# Fitting a helical minibinder to Dnd system-associated protein 4

A leucine on one helix of Dnd system-associated protein 4, our target, sits where both helices of the starting minibinder can touch it. Around it lies a largely hydrophobic surface edged with polar loops. All structures and binding effects here are computed predictions, so they may be mistaken.

Target: MAANRIKIAKDKAELVKSLVASKDTTGPFQTYVEVMVFAAALGVRYKKRIPLGETTKREPSPIPQENFVSLGHELIIKLLGINETQDIEIISSREEEYEDKRTQIFEEYANGGLEILQTELRGAVDYSERILLFLIAEKDNKEAIHEEFDLTRFLS

Starting binder: SKKEKLTEKEVKLIFKYAEAYIEAILLEIAAKLSGGDEEELKAVRKEIKELEKMMKEFAKEFEELLQ

Modelled complex:
Amino acid sequence: MAANRIKIAKDKAELVKSLVASKDTTGPFQTYVEVMVFAAALGVRYKKRIPLGETTKREPSPIPQENFVSLGHELIIKLLGINETQDIEIISSREEEYEDKRTQIFEEYANGGLEILQTELRGAVDYSERILLFLIAEKDNKEAIHEEFDLTRFLS
Amino acid sequence: SKKEKLTEKEVKLIFKYAEAYIEAILLEIAAKLSGGDEEELKAVRKEIKELEKMMKEFAKEFEELLQ
């Protein structure tokens, strides 16, 4: 039984391509795999899981899961599935239902993370710098996420 | 019988490690983007490897329970 390919939301295609660097771009990642791993982790952190609508066919094409393995990310889809479901049976390779579910969870959290990045990178010149500043600011304010927020500070 | 050895305590550790792994990915990326305090990047990568080792050991034990 072949593992499902990782699909990418069509409305995130241009962002995903821009996040994969050539030597002359602000994209901080070397591969689509790395983009999707980061996006999924970010989505989990912010509890943002977004169902895919239309998905890309060619640019980017759906990513074979063996690419995750060869790039050293063989556990992320399974671990993210455990984190979401609190059920270790989600890692089973013997049941298509579990593989389908953990794949869907990963794809949807990646889509959520890409939504966050799309917002945070709007207007950015240097994606690497903007992502770093976002991660630093988020780390410092993690405890404050649950408090009522004073929005008036940003509206003046 | 191997299934009976995966205690509630072990299951909670698996969940904790999965959460830690996700956080460690974000830390590694922040360390890479900061332009390379090599000691910090090395430390985060070491933590990631330790978490991967633990999770692979649990996954192997779980696969034995599926037999």

That leucine is the target's Leu79. Each variant mutates the working design, meaning the best binder so far, and is compared with it.

## The binder's N-terminus and the target's Ile82 region

Carrying Glu19 to Asp, the binder is predicted to interact more weakly with the target. Both side chains only graze the target's Asn83. Elsewhere, binder Glu63 gains a salt bridge to target Lys78 while binder Glu52 leaves target Leu75, which offers no clear explanation.

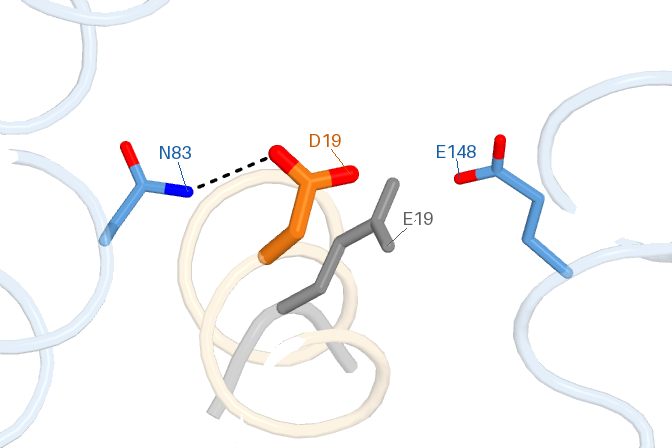
Glu19 to Asp near Asn83 and Glu148, with the old side chain gray, the new one orange and target residues blue. These views use one predicted model apiece and draw its polar contacts as dashes; the discussion ignores those that don't recur across predictions.

Ser1 to Asn: no real change in predicted binding. Neither residue makes steady contact with the target from this terminal loop, so the working design keeps Ser.

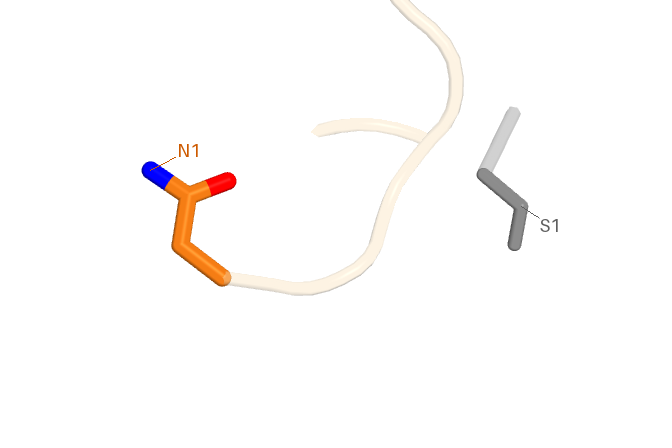
Ser1 to Asn, with the old binder laid onto the new pose and no target residue close enough to draw.

With Ile14 to Phe, binding is expected to decrease. On the binder's first helix, Ile14 rests against the target's Ile82 and Ile88. The ring keeps both and reaches Leu79, but binder Ile22 loses target Asn83, so the extra bulk may disturb the fit further along.

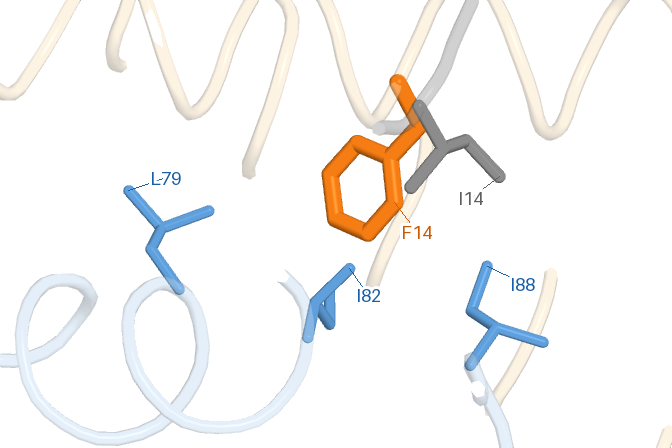
Ile14 to Phe beside target Leu79, Ile82 and Ile88.

The binder with Phe15 to Trp forms a weaker modelled interaction. Either ring lies against the target's Ile82 and Gln86, so the larger one finds no new partner. The salt bridge from binder Glu63 to target Lys78 reappears, again without a net benefit.

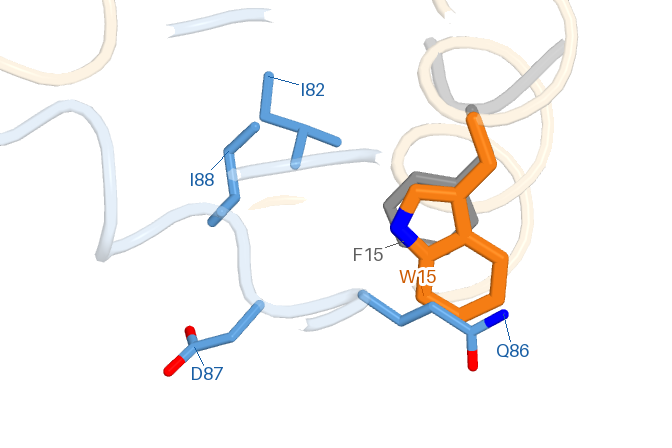
Phe15 to Trp beside target Ile82, Gln86, Asp87 and Ile88.

Glu19 to Gln: a worse binder by prediction. The light touch on target Asn83 persists, and binder Leu26 picks up target Leu42. Shortening Glu19 and neutralizing it both cost something, though the contacts don't show why.

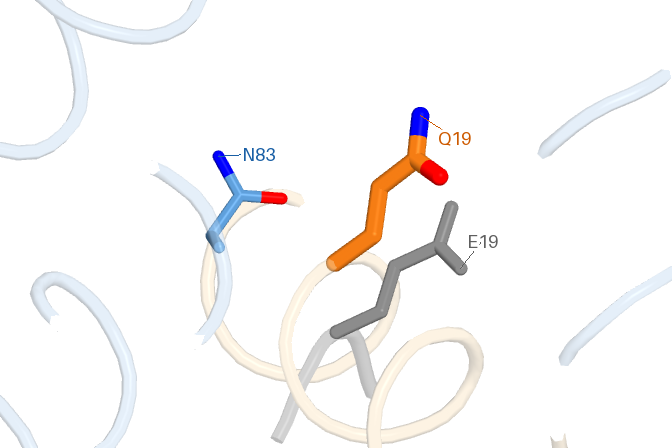
Glu19 to Gln beside target Asn83.

## The hydrophobic face from Phe38 to the Gln86 loop

Once Leu26 to Val is introduced, binding is expected to fall. Leu26, further along the first helix, covers the target's Phe38, Ala41 and Arg45. The shorter Val keeps Ala41 and Arg45 but misses Phe38, possibly giving up buried surface with nothing in return.

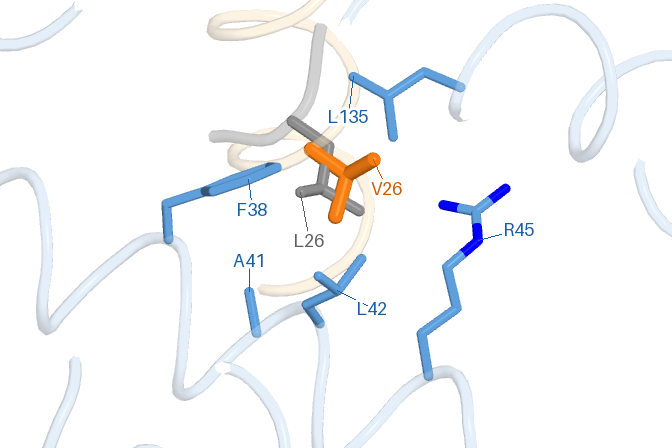
Leu26 to Val near target Phe38, Ala41, Leu42, Arg45 and Leu135.

Carrying Met55 to Ser, the binder makes a weaker predicted interaction. Met55 reaches from the second helix onto the target's Leu79, whereas Ser only brushes Leu75 and Leu79. A short, polar side chain is probably poor cover for these leucines.

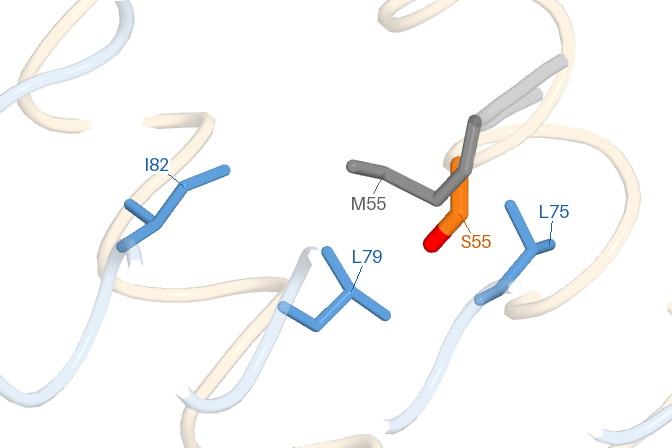
Met55 to Ser near target Leu75, Leu79 and Ile82.

Phe15 to Tyr: poorer computed binding. The ring still meets target Ile82 and Gln86, and adds a hydrogen bond to the Gln86 backbone. Binder Glu63 and Leu66 gain target Lys78 and Ser92 respectively, while binder Glu52 loses target Leu75. Taken with the Trp result, this suggests the spot doesn't reward a larger or more polar ring.

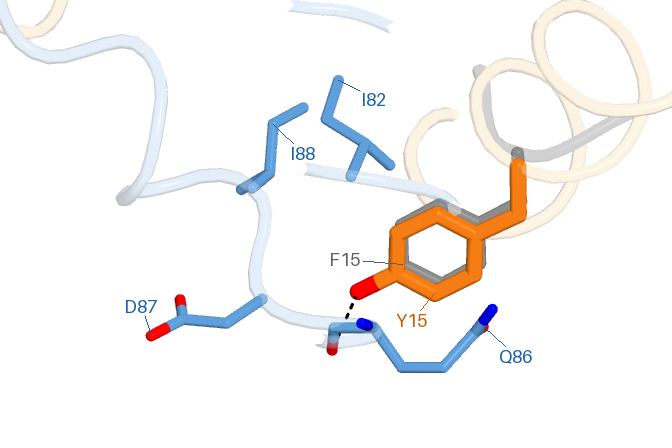
Phe15 to Tyr beside target Ile82, Gln86, Asp87 and Ile88.

When Leu26 to Lys, Phe62 to Leu and Leu66 to Ala are combined, binding is expected to drop sharply. The complex can no longer be modelled reliably. The mutations put a charge near the target's Phe38 and Arg45, remove the ring lying on its Ile88, Glu89 and Ile91, and trim the side chain at its Arg94. Any of these could contribute.

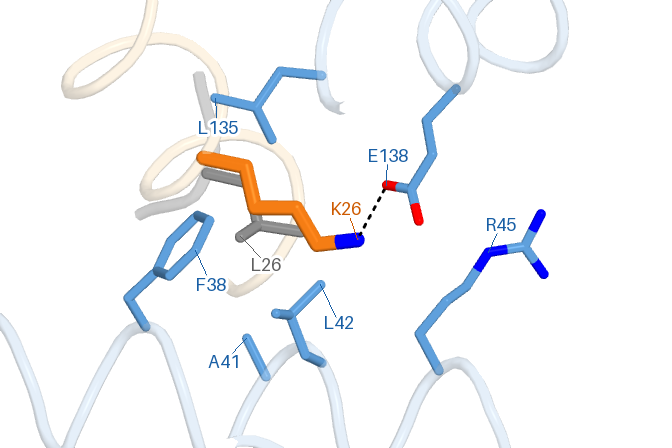
Leu26 to Lys near target Phe38, Ala41, Leu42, Arg45, Leu135 and Glu138.

With Leu26 to Pro, the binder forms a stronger predicted interaction, and this becomes the working design. Pro touches only target Ala41, and binder Glu23 loses its salt bridge to target Arg45. However, the pose shifts, bringing binder Ile29 onto target Leu135 and binder Leu66 onto target Ser92. Proline often bends a helix, so the gain may come from reseating the binder, which Val did not do.

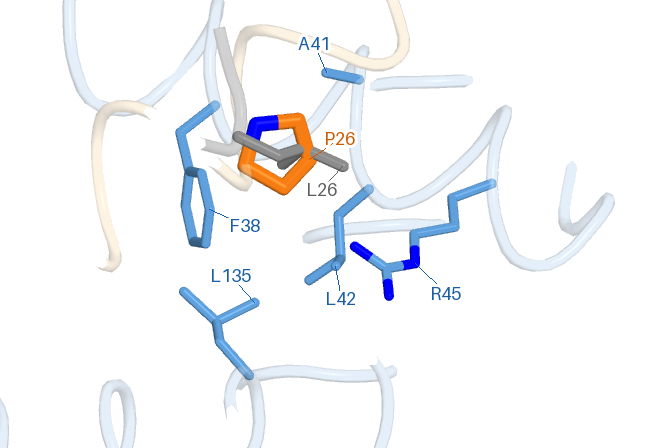
Leu26 to Pro near target Phe38, Ala41, Leu42, Arg45 and Leu135.

Ile22 to Tyr: a much worse binder in the model. Ile22 nestles among the target's Ala41, Val44, Leu80 and Asn83. Tyr keeps Ala41 and Leu80, reaches Ala40, Ile76 and Leu79, and hydrogen bonds to the Ile76 backbone. Despite other new contacts, binder Ala18, Glu52 and Phe62 lose target Ile82, Leu75 and Glu89 respectively. The ring seems too large to fit without disrupting the surrounding interface.

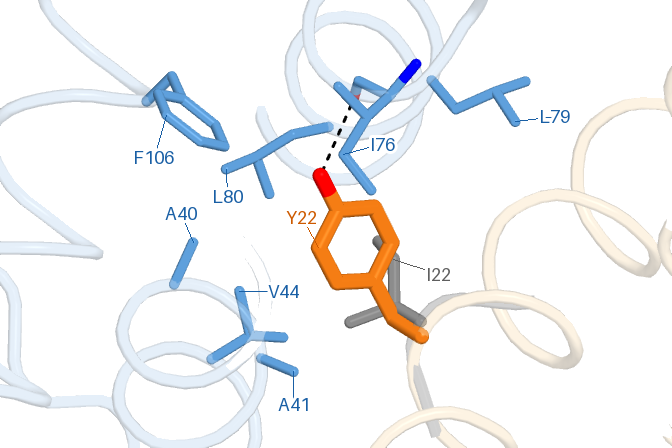
Ile22 to Tyr among target Ala40, Ala41, Val44, Ile76, Leu79, Leu80 and Phe106.

Once Pro26 to Gly is made, binding is expected to decrease steeply. Where Pro sat against target Ala41, Gly offers no side chain, and no dependable pose emerges. Making room is apparently not enough, and proline's rigidity may matter too.

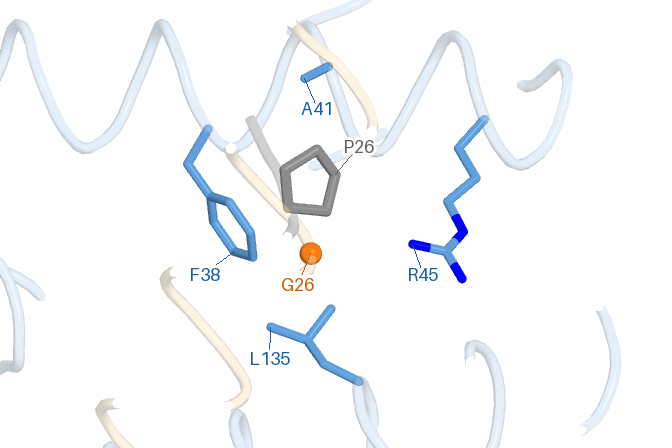
Pro26 to Gly, laid onto the earlier design's pose, near target Phe38, Ala41, Arg45 and Leu135.

## The binder's second helix and the neighboring first-helix contacts

Carrying Lys56 to Tyr, the binder roughly matches the working design in predicted binding. Lys56 leans on the target's Glu74 and Leu75 and forms a salt bridge with Glu74, while Tyr makes no lasting contact. That pairing may be worth little because water competes for the charges. The working design keeps Lys.

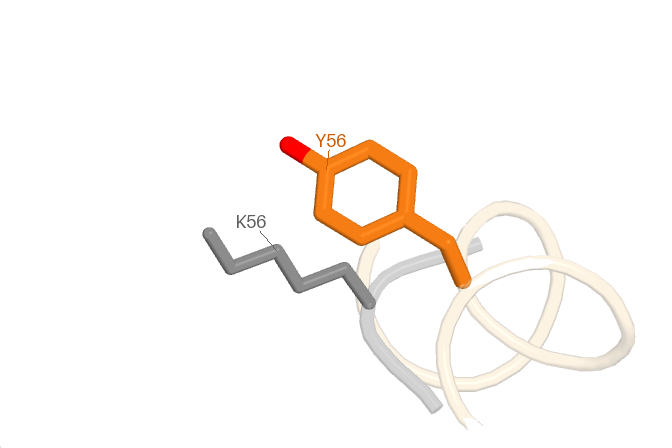
Lys56 to Tyr, with the old binder laid onto the new pose and no target residue close enough to draw.

Ser1 to Asn, Met54 to Phe and Glu61 to Lys together: a better predicted binder, and all three carry forward. None of these positions steadily touches the target before or after. Instead, binder Phe58 gains target Ile88 and Ile91, and binder Leu66 gains target Arg94, suggesting an indirect effect on the second helix. Asn1 alone was neutral earlier, but no single mutation can be credited.

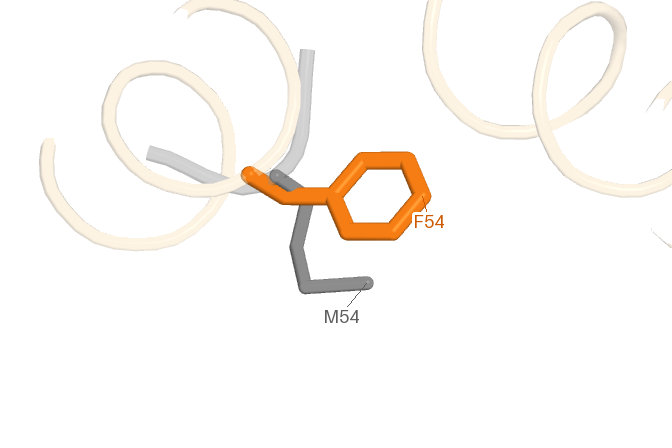
Met54 to Phe, with no target residue close enough to draw.

With Ile22 to Leu, binding is expected to decline. Leu keeps the target's Leu80 and Asn83 but lets go of Ala41 and Val44. Binder Ile25 also loses target Ile76, binder Phe58 loses target Ile91, and binder Glu63 loses a hydrogen bond to the target's Ser93 backbone. Since Leu and Ile are the same size, this pocket appears sensitive to shape as well as bulk.

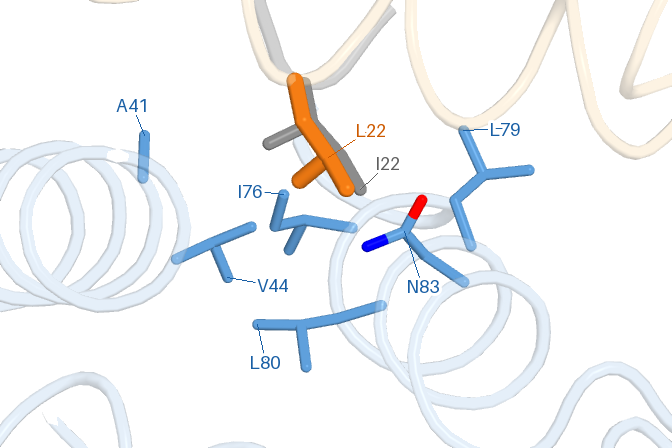
Ile22 to Leu among target Ala41, Val44, Ile76, Leu79, Leu80 and Asn83.

The binder carrying Ile14 to Leu interacts more weakly in the model. Ile14 by now only skims target Ile82 and Ile88, and Leu presses on both. Binder Glu63 trades the target's Ser93 backbone for Lys78, and binder Phe58 loses target Ile91. As with Phe here, more local contact seems to come at a cost elsewhere.

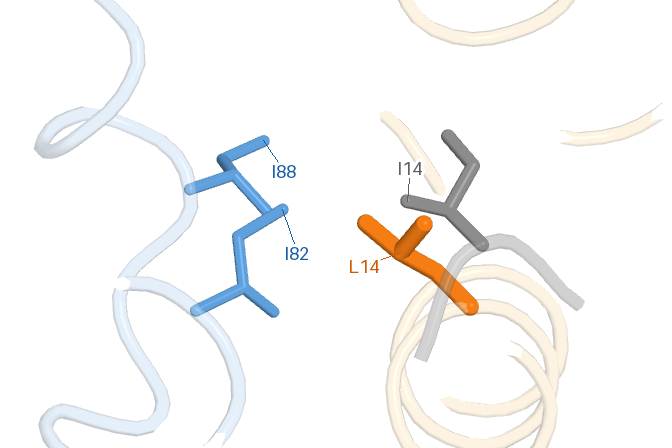
Ile14 to Leu beside target Ile82 and Ile88.

Leu66 to Glu: stronger predicted binding, and the working design takes it on. At the end of the second helix, Leu66 lies against target Arg94 and hydrogen bonds to it through the binder's backbone. Glu loses that bond but stays against Arg94, while touching and hydrogen bonding to target Ser92. The pose shifts, and binder Glu63 releases the target's Ser93 backbone. An acidic side chain plausibly suits this polar loop, although no salt bridge to Arg94 appears.

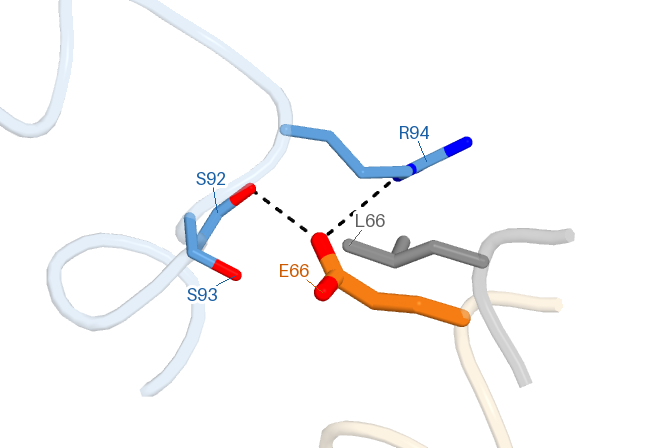
Leu66 to Glu beside target Ser92, Ser93 and Arg94.

## The whole interface

The best design overall carries Asn1, Pro26, Phe54, Lys61 and Glu66. It is predicted to bind far better than the start, with a confidently modelled interface.

Final binder: NKKEKLTEKEVKLIFKYAEAYIEAIPLEIAAKLSGGDEEELKAVRKEIKELEKFMKEFAKKFEELEQ

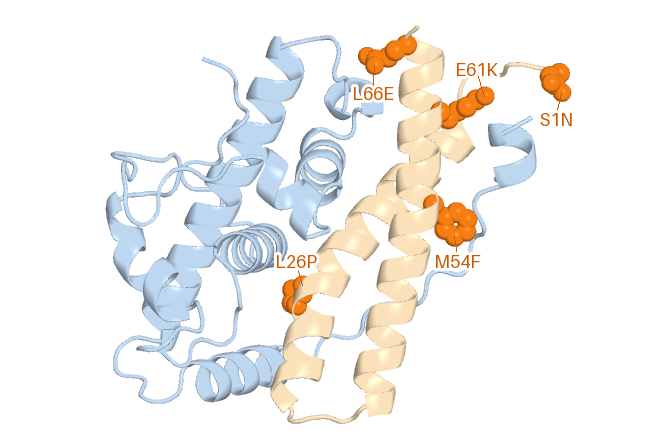
The final complex, with the target pale blue, the binder pale orange and the side chains that differ from the start as orange spheres.

The predictions favor a closely fitted hydrophobic face. Binder Ala18, Tyr21 and Met55 cover target Leu79, with Met preferred over Ser. Binder Ile22 fills the pocket between target Ala41 and Leu80, and Pro is the best residue tried at binder position 26, against target Ala41. Further along, binder Ile25, Ile29 and Leu33 extend the nonpolar contact across target Phe38, Leu135 and Leu132.

Aromatic rings carry much of the rest. Binder Phe15 meets target Ile82, and binder Phe58 and Phe62 cover target Ile88 and Ile91. In the final model, binder Tyr17 and Phe54 also reach target Phe149, though those contacts were never tested separately. At the target's Ser92 and Arg94 loop, the predictions favor Glu at binder position 66, while binder Lys56's charge looks dispensable.

The models argue for keeping Ile14 and Glu19, and against larger rings at binder position 15, Leu or Tyr at 22, and Val or Gly at 26. On this target, an added contact or hydrogen bond is no guarantee of better predicted binding, so check how the whole binder sits after each mutation.